User: How can a nanobody cover a hydrophobic patch on exposed strands while accommodating the charged and polar side chains around it? The target is a DUF6795 domain-containing protein from Microbulbifer.

Target sequence: MAFLNPLKACTFSEMKIRLTLNGEPAAGAKVIRTIDWKDEQVDFFTSDEDGNIDLPAKFESSFTQALPVEFISSQSINVEYKNNNYLIWIYAKRNPGENSEMNGNPINLTCELSDEPKTERKFKSAVKTSCKFI

Starting nanobody: EVQLVESGGGQVETGGSLRLSCQASGSYFGQHRYAWFRQRPGKEREFVATILSKSGKATYGSSVKGRFTISRDNAKSTVYLQMNSLKPEDTAVYYCYAFSITYSSWGQGTQVTVSS

A model of the two together, with the target as the first chain:
């Protein structure tokens, strides 16, 4: 059945991230994005020579959902660099609006891989991250 | 800790087929997601295919979509990559990769060489 006017839910807002390890750019790091809303989705990215990476926004059609279900998009970001795995982001996005993770603001992060993730309680849902917001 | 052992690589003519296998050791097989990556000469490792642990959903890199198929056999703790319609550009070392939110591991790789 074709959809004439599908609604789109933003399961992951665009994030621009600069990765460092002990202060040095983490160039060529493999970034693993996992998004879980309805079904799990995994994407792979690579940081550039300056440790920068752009994780583009992800959308799902909410019209294809047969039941009224609360929107909860589970997000995680792992980084593999020099044979180590670093968890830098866990968040449960409860608002399908773009940029709702940061109250509508663009999401720009710096993440030092040697830092341990910390729970932040400034958002509607607790975020666990080793990243600093810019 | 999981060990991954790839096999099934070798030399094949353009248009040919190969099936790669990745044997996972230990009791963690069903808890992990698996992927294949490859490293072509002079290039960085690039994504080829992944298969999710819960849904069994597969996704593919654009250069291999429609030609390669990833699958898993839980009883044998094995992940497969069926490679059809091979091209010289597919020549690479192919790596099996296991991952979860807190864990990742690479195999040692298997060479695939596609001759003209």
């Amino acid at each position: 059945m074709a959809f004439l006017n599908p609604l789109k839910a933003c399961t992951f807002s665009e994030m621009k991230i600069r990765l460092t390890l002990n202060g040095e750019p983490a160039a060529g790091a493999k970034v693993i994005r996992t998004i879980d809303w309805k079904d799990e989705q995994v994407d792979f990215f690579t940081s550039d020579e300056d440790g920068n990476i752009d994780l583009p926004a992800k959308f799902e059609s909410s019209f294809t959902q047969a039941l009224p279900v609360e929107f909860i998009s589970s997000q995680s970001i792992n980084v593999e660099y020099k044979n180590n795995n670093y968890l830098i982001w866990i968040y449960a996005k409860r608002n399908p609006g773009e940029n709702s993770e940061m109250n509508g603001n663009p999401i720009n992060l710096t993440c030092e891989l040697s830092d341990e993730p910390k729970t932040e309680r400034k958002f509607k849902s607790a975020v666990k991250t080793s990243c600093k917001f810019i | 800790e999981v060990q991954l052992v790839e096999s099934g690589g070798g030399q094949v003519e353009t248009g040919g087929s190969l099936r790669l296998s990745c044997q996972a050791s230990g009791s963690y097989f069903g808890q992990h997601r698996y992927a294949w990556f490859r490293q072509r000469p002079g290039k960085e490792r690039e994504f080829v295919a992944t298969i999710l642990s819960k849904s069994g959903k597969a996704t593919y890199g654009s250069s291999v979509k429609g030609r390669f198929t990833i699958s898993r056999d839980n009883a044998k703790s094995t992940v497969y990559l069926q490679m059809n319609s091979l091209k010289p550009e597919d020549t690479a070392v192919y790596y099996c990769y296991a991952f979860s939110i807190t864990y990742s591991s690479w195999g040692q790789g298997t060479q695939v060489t596609v001759s003209s």

Expert: It has to combine nonpolar packing with polar partners. The structures and binding effects described here are computed, not measured. Numbering runs sequentially along each chain, not by an antibody scheme.

Initially, binder Phe37, Phe47, Thr50, Leu52, Tyr97 and Phe99 cover the patch formed by target Ile32, Val42 and Phe44. Around it, binder Arg33, Glu44 and Lys54 form salt bridges with target Glu40, Lys30 and Asp36, respectively. Each trial is compared with the working design, the best binder so far.

User: Binder Leu52, in CDR2, rests against target Glu40 and Val42. What does Leu52 to His do?

Expert: The variant is predicted to bind more weakly, so leucine stays. No reliable pose emerges, but the more polar histidine may be a poorer partner for valine.

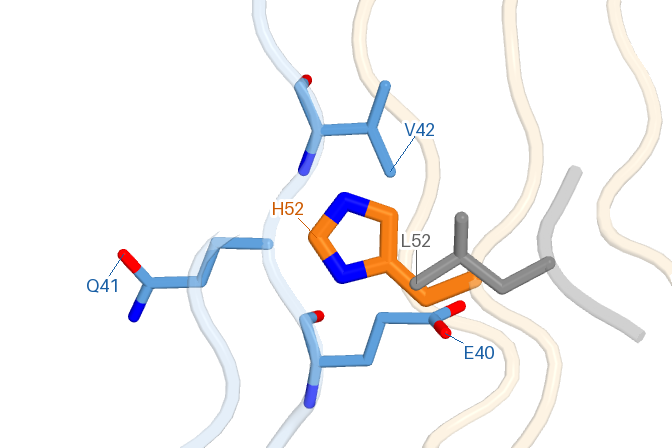
Leu52 to His, with the old side chain gray, the new one orange, and target Glu40, Gln41 and Val42 blue. The close-ups each come from a single predicted structure, whose polar contacts are dashed; the text goes by what most predictions agree on, which may be fewer bonds.

User: What about Arg33 to Lys, Ala35 to Leu and Ile101 to Leu? In CDR1, Arg33 pairs with target Glu40 and Ala35 grazes target Phe44; in CDR3, Ile101 has a backbone hydrogen bond to target Asn78.

Expert: Together they are predicted to be harmful and are dropped. The binder's placement is uncertain. Leucine might crowd position 35, though no single replacement can be blamed.

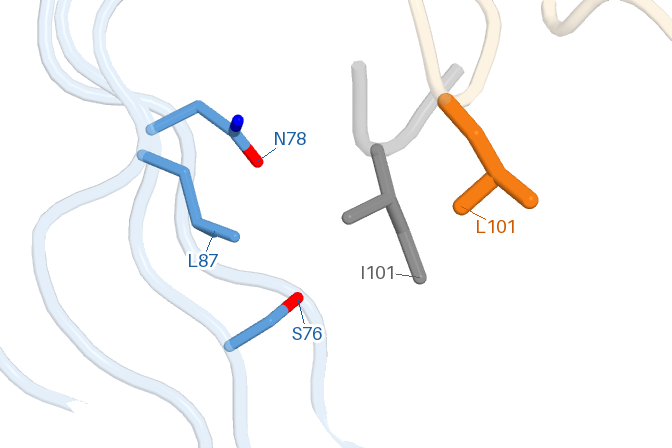
Ile101 to Leu, overlaid on the earlier pose, with target Ser76, Asn78 and Leu87.

User: And Thr102 to Asn? This CDR3 threonine only brushes target Asn78 and Asn85.

Expert: It is predicted to be harmless but no real gain, so threonine remains. The asparagine just reaches target Leu87, suggesting that either small polar residue contributes little.

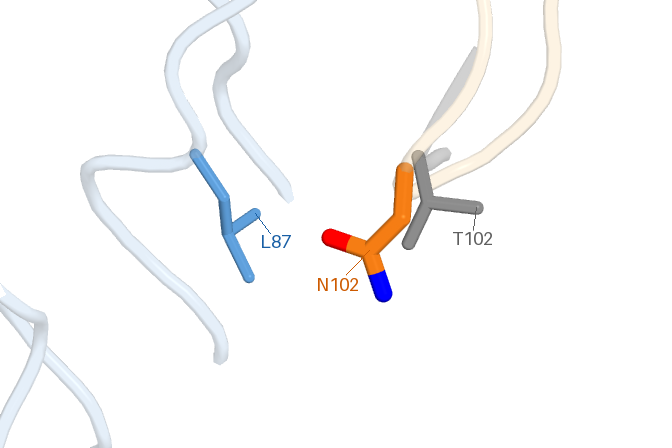
Thr102 to Asn beside target Leu87.

User: Nearby, binder Ser100 lightly touches target Asn78. How does Ser100 to Thr fare?

Expert: This variant is predicted to bind much more tightly and becomes the working design. Threonine still only grazes target Asn78, while binder Tyr97 gains packing against target Phe44 and binder Ile101 loses its backbone hydrogen bond. These contacts hardly explain so large a gain; the branched side chain may favor a useful CDR3 conformation.

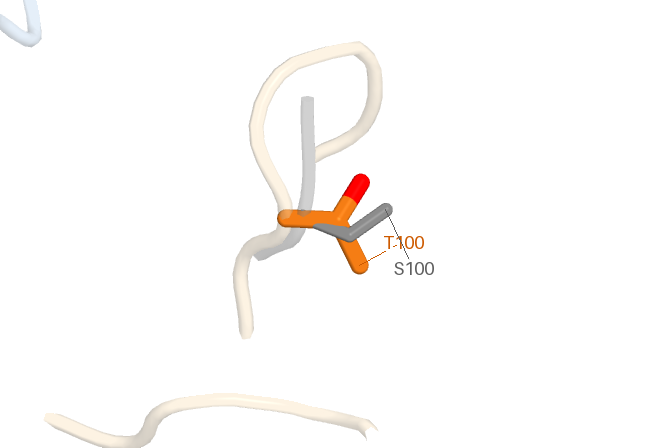
Ser100 to Thr, with no target residue close enough to draw.

User: What happens with Ala35 to Gly, where the alanine just reaches target Phe44?

Expert: Much weaker binding is predicted, and alanine is retained. There is no dependable pose to inspect. Removing the methyl group could leave a cavity or loosen the binder's backbone.

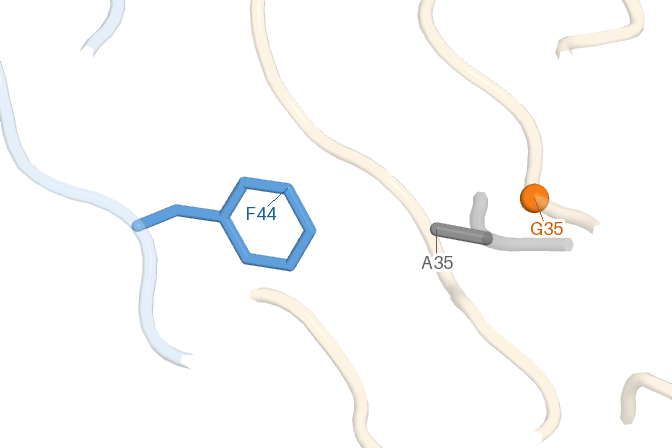
Ala35 to Gly near target Phe44.

User: Consider Lys57 to Arg with Phe99 to Ile. Lys57, in CDR2, skims target Asp39, while Phe99, in CDR3, lies against target Ile32, Val42 and Phe44.

Expert: The pair is predicted to be very harmful and is discarded. No convincing complex results. Isoleucine plausibly cannot span the patch as the ring does, although the arginine may also matter.

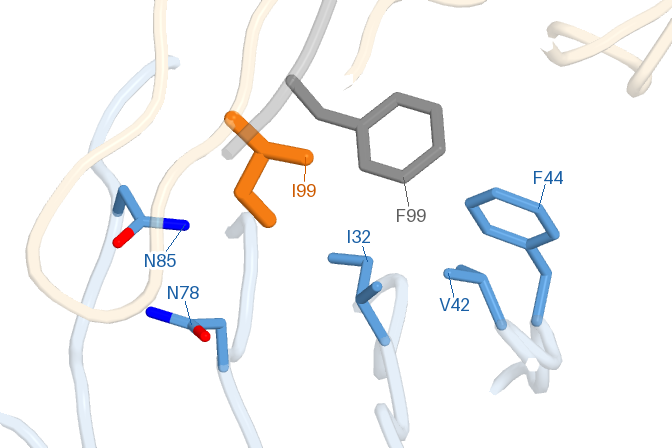
Phe99 to Ile with target Ile32, Val42, Phe44, Asn78 and Asn85.

User: What of Leu52 to Phe, Tyr97 to Phe and Ser104 to Ala? Leu52 meets target Glu40 and Val42. In CDR3, Tyr97 covers target Ile32 and Phe44 and hydrogen-bonds to target Glu80, while Ser104 bonds to target Glu80 and Asn85.

Expert: This combination is predicted to bind far more weakly, leaving the working design unchanged. Its pose is unresolved. Extra bulk at position 52, or removing both hydroxyls that serve target Glu80, might be responsible.

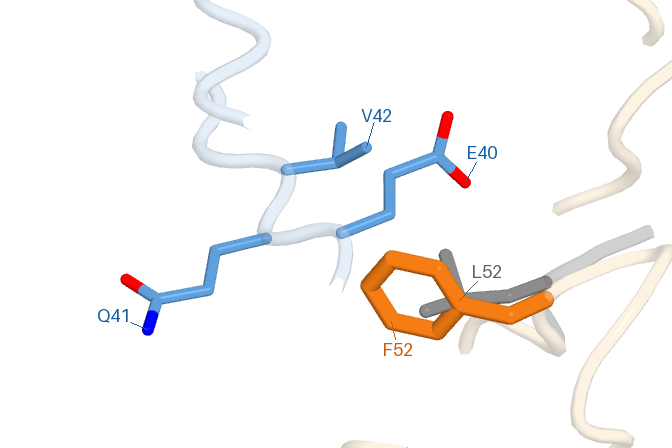
Leu52 to Phe, overlaid on the earlier pose, with target Glu40, Gln41 and Val42.

User: Binder Leu52, Tyr97 and Phe99 jointly cover target Ile32, Val42 and Phe44. What follows from Leu52 to Ser, Tyr97 to Gly and Phe99 to Leu?

Expert: The set is predicted to be strongly harmful and is not kept. The binder cannot be placed with confidence. All three side chains shrink, which probably removes much of the nonpolar surface facing the patch.

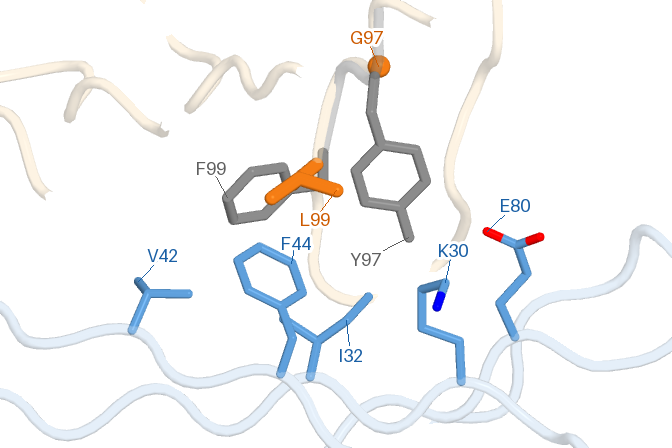
Phe99 to Leu and Tyr97 to Gly, overlaid on the earlier pose, with target Lys30, Ile32, Val42, Phe44 and Glu80.

User: How about Arg33 to Pro, Tyr103 to Thr and Ser104 to His? Arg33 pairs with target Glu40, CDR3's Tyr103 brushes target Asn78 and Asn85, and Ser104 bonds to target Glu80 and Asn85.

Expert: The variant is predicted to bind much more weakly and is set aside. The binder shifts: Pro33 meets target Glu40, His104 meets target Asn78, and Thr103 has no lasting contact. Binder Leu52 leaves target Val42, and binder Tyr97 loses its Phe44 packing and Glu80 hydrogen bond on the target. New contacts from binder Ser53 and Ile101 apparently cannot offset these losses and the missing salt bridge.

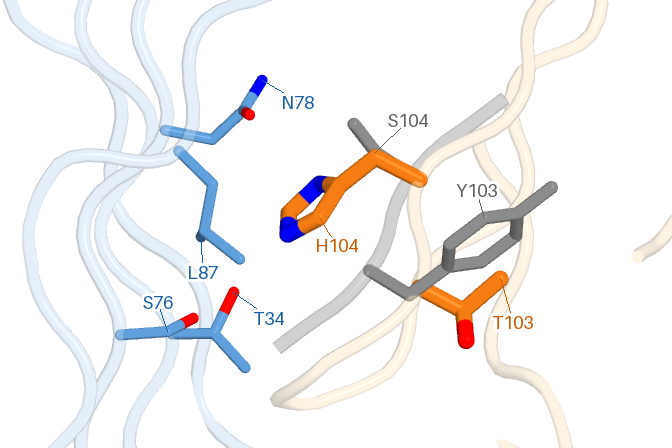
Ser104 to His and Tyr103 to Thr, with the old binder overlaid on the new pose, near target Thr34, Ser76, Asn78 and Leu87.

User: And Arg33 to Lys, Tyr34 to Phe and Leu52 to Thr? Arg33 and Leu52 share target Glu40, Leu52 also touches target Val42, and CDR1's Tyr34 has no persistent target contact.

Expert: These are predicted to be very harmful together, so none carries forward. Lys33 keeps the salt bridge and reaches target Val42, Phe34 stays off the target, and Thr52 retains only target Glu40. Binder Ser53 and Lys54 gain hydrogen bonds to that glutamate, but the lost leucine packing may outweigh them.

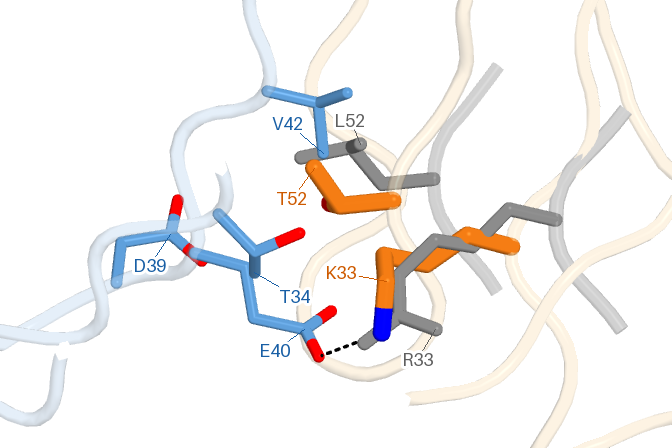
Arg33 to Lys and Leu52 to Thr with target Thr34, Asp39, Glu40 and Val42.

User: Suppose Arg33 to Lys comes with Ile101 to Thr. Arg33 has its salt bridge, and Ile101 lightly contacts target Ser76, Asn78 and Leu87.

Expert: Far weaker binding is predicted, and the working design stands. Without a trustworthy pose the cause is unclear. Lysine preserves the charge, so lost hydrophobic bulk at position 101 is one possibility.

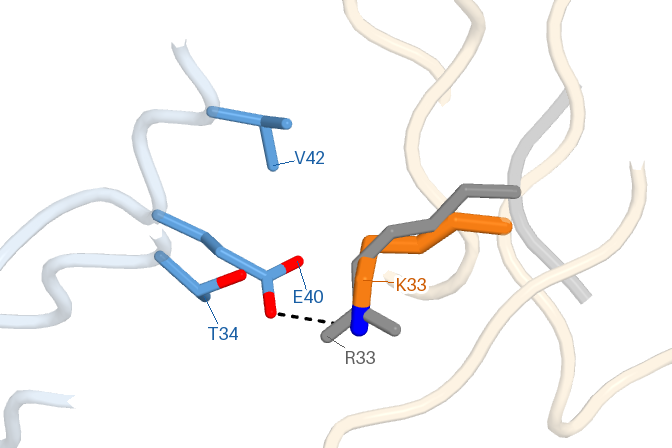
Arg33 to Lys with target Thr34, Glu40 and Val42.

User: What do Ser55 to Asn and Ser104 to Thr do? Ser55, in CDR2, has no stable target contact, whereas Ser104 hydrogen-bonds to target Glu80 and Asn85.

Expert: The pair is predicted to be helpful, and both enter the working design. Asn55 grazes target Asp39. Thr104 keeps both hydrogen-bond partners and also packs against them, although binder Tyr97 loses its packing on target Ile32. Adding a methyl while preserving the hydroxyl may improve the fit, but neither replacement is tested alone.

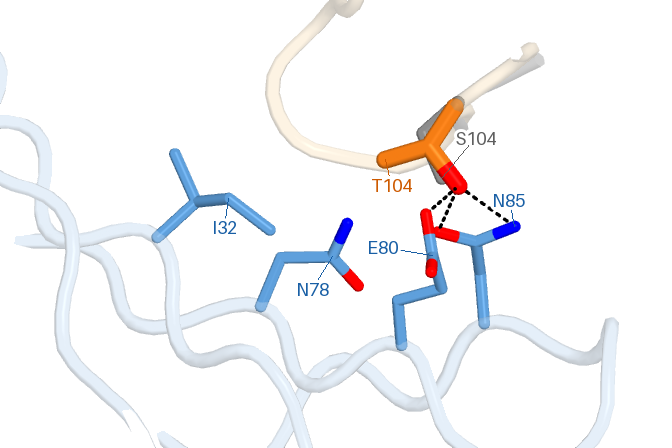
Ser104 to Thr with target Ile32, Asn78, Glu80 and Asn85.

User: What about Arg33 to Lys, Ser53 to Asp and Tyr97 to Phe? Arg33 pairs with target Glu40, CDR2's Ser53 lacks a steady partner, and Tyr97 touches target Phe44 and bonds to target Glu80.

Expert: This variant is predicted to bind much more tightly and becomes the working design. Lys33 keeps the salt bridge and adds target Val42, while Phe97 sits against target Ile32, Phe44 and Glu80. Asp53 lies near target Glu40, normally an unfavorable meeting of like charges.

Elsewhere, binder Lys57 gains a salt bridge to target Asp39 and a hydrogen bond to the target's Glu40 backbone. Binder Arg45 regains a backbone hydrogen bond to target Lys30, while binder Thr104 loses its hydrogen bonds. Fuller coverage of the patch and the new polar contacts may explain the gain. Lys33 and Phe97 also occur in losing combinations, so the credit belongs to the set.

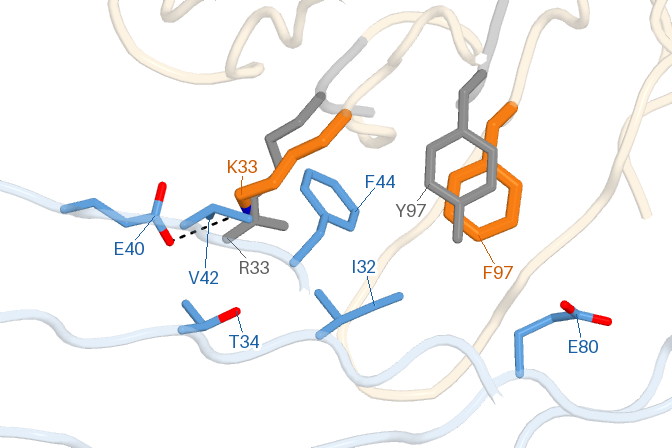
Tyr97 to Phe and Arg33 to Lys with target Ile32, Thr34, Glu40, Val42, Phe44 and Glu80.

User: Binder Lys54, in CDR2, now only skims target Asp36 and Glu40. How does Lys54 to Leu compare?

Expert: Predicted binding is about the same, and lysine stays. Leucine makes no sustained target contact, suggesting that this position now matters little.

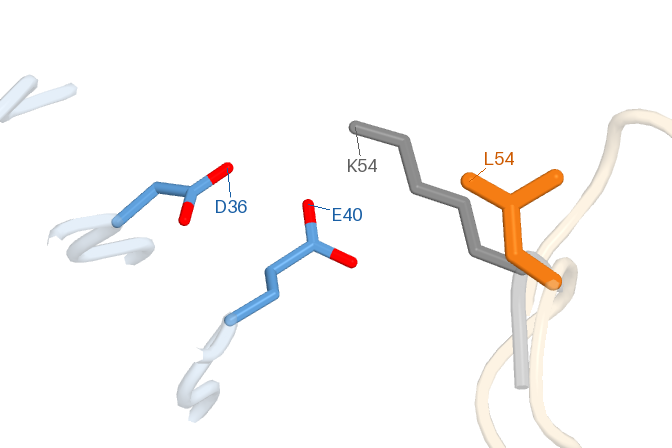
Lys54 to Leu with target Asp36 and Glu40.

User: And Leu52 to Ser, Phe99 to Val and Thr104 to Leu? Leu52 touches target Glu40 and Val42, Phe99 spans the hydrophobic patch, and Thr104 rests on target Glu80 and Asn85.

Expert: They are predicted to be highly harmful and are rejected. No pose is well supported. Smaller residues probably uncover the patch, and leucine may fit its polar border poorly.

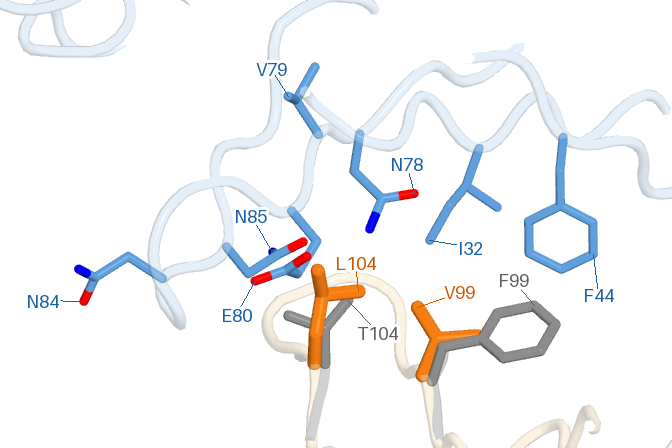
Thr104 to Leu and Phe99 to Val, overlaid on the earlier pose, with target Ile32, Phe44, Asn78, Val79, Glu80, Asn84 and Asn85.

User: Which design is best overall?

Expert: It carries Arg33 to Lys, Ser53 to Asp, Ser55 to Asn, Tyr97 to Phe, Ser100 to Thr and Ser104 to Thr. It is predicted to bind much more tightly than the starting nanobody, with a confidently modelled interface.

Final sequence: EVQLVESGGGQVETGGSLRLSCQASGSYFGQHKYAWFRQRPGKEREFVATILDKNGKATYGSSVKGRFTISRDNAKSTVYLQMNSLKPEDTAVYYCFAFTITYTSWGQGTQVTVSS

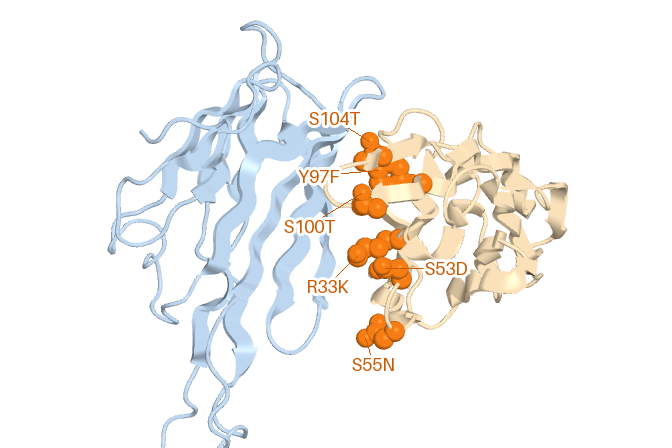
The whole final complex, with the target pale blue, the binder pale orange, and side chains that differ from the start as orange spheres.

User: What does this target want from a binder?

Expert: The predictions favor broad nonpolar coverage of target Ile32, Val42 and Phe44. Binder Phe97, Phe99 and Leu52 provide it, supported by Phe37, Phe47 and Thr50.

Around the patch, they favor positive side chains at binder positions 33 and 57, facing target Glu40 and Asp39. On the other side, binder Thr104 and Trp106 meet target Glu80, and binder residues 100 to 102 make backbone hydrogen bonds with target Asn78 and Asn85. Threonine at binder position 100 is the only replacement predicted to help on its own.

They disfavor glycine at binder position 35 and histidine at 52. Every combination that replaces binder Leu52, Phe99 or Ile101 is also predicted to bind more weakly, so these are worth preserving, although those trials cannot assign individual blame.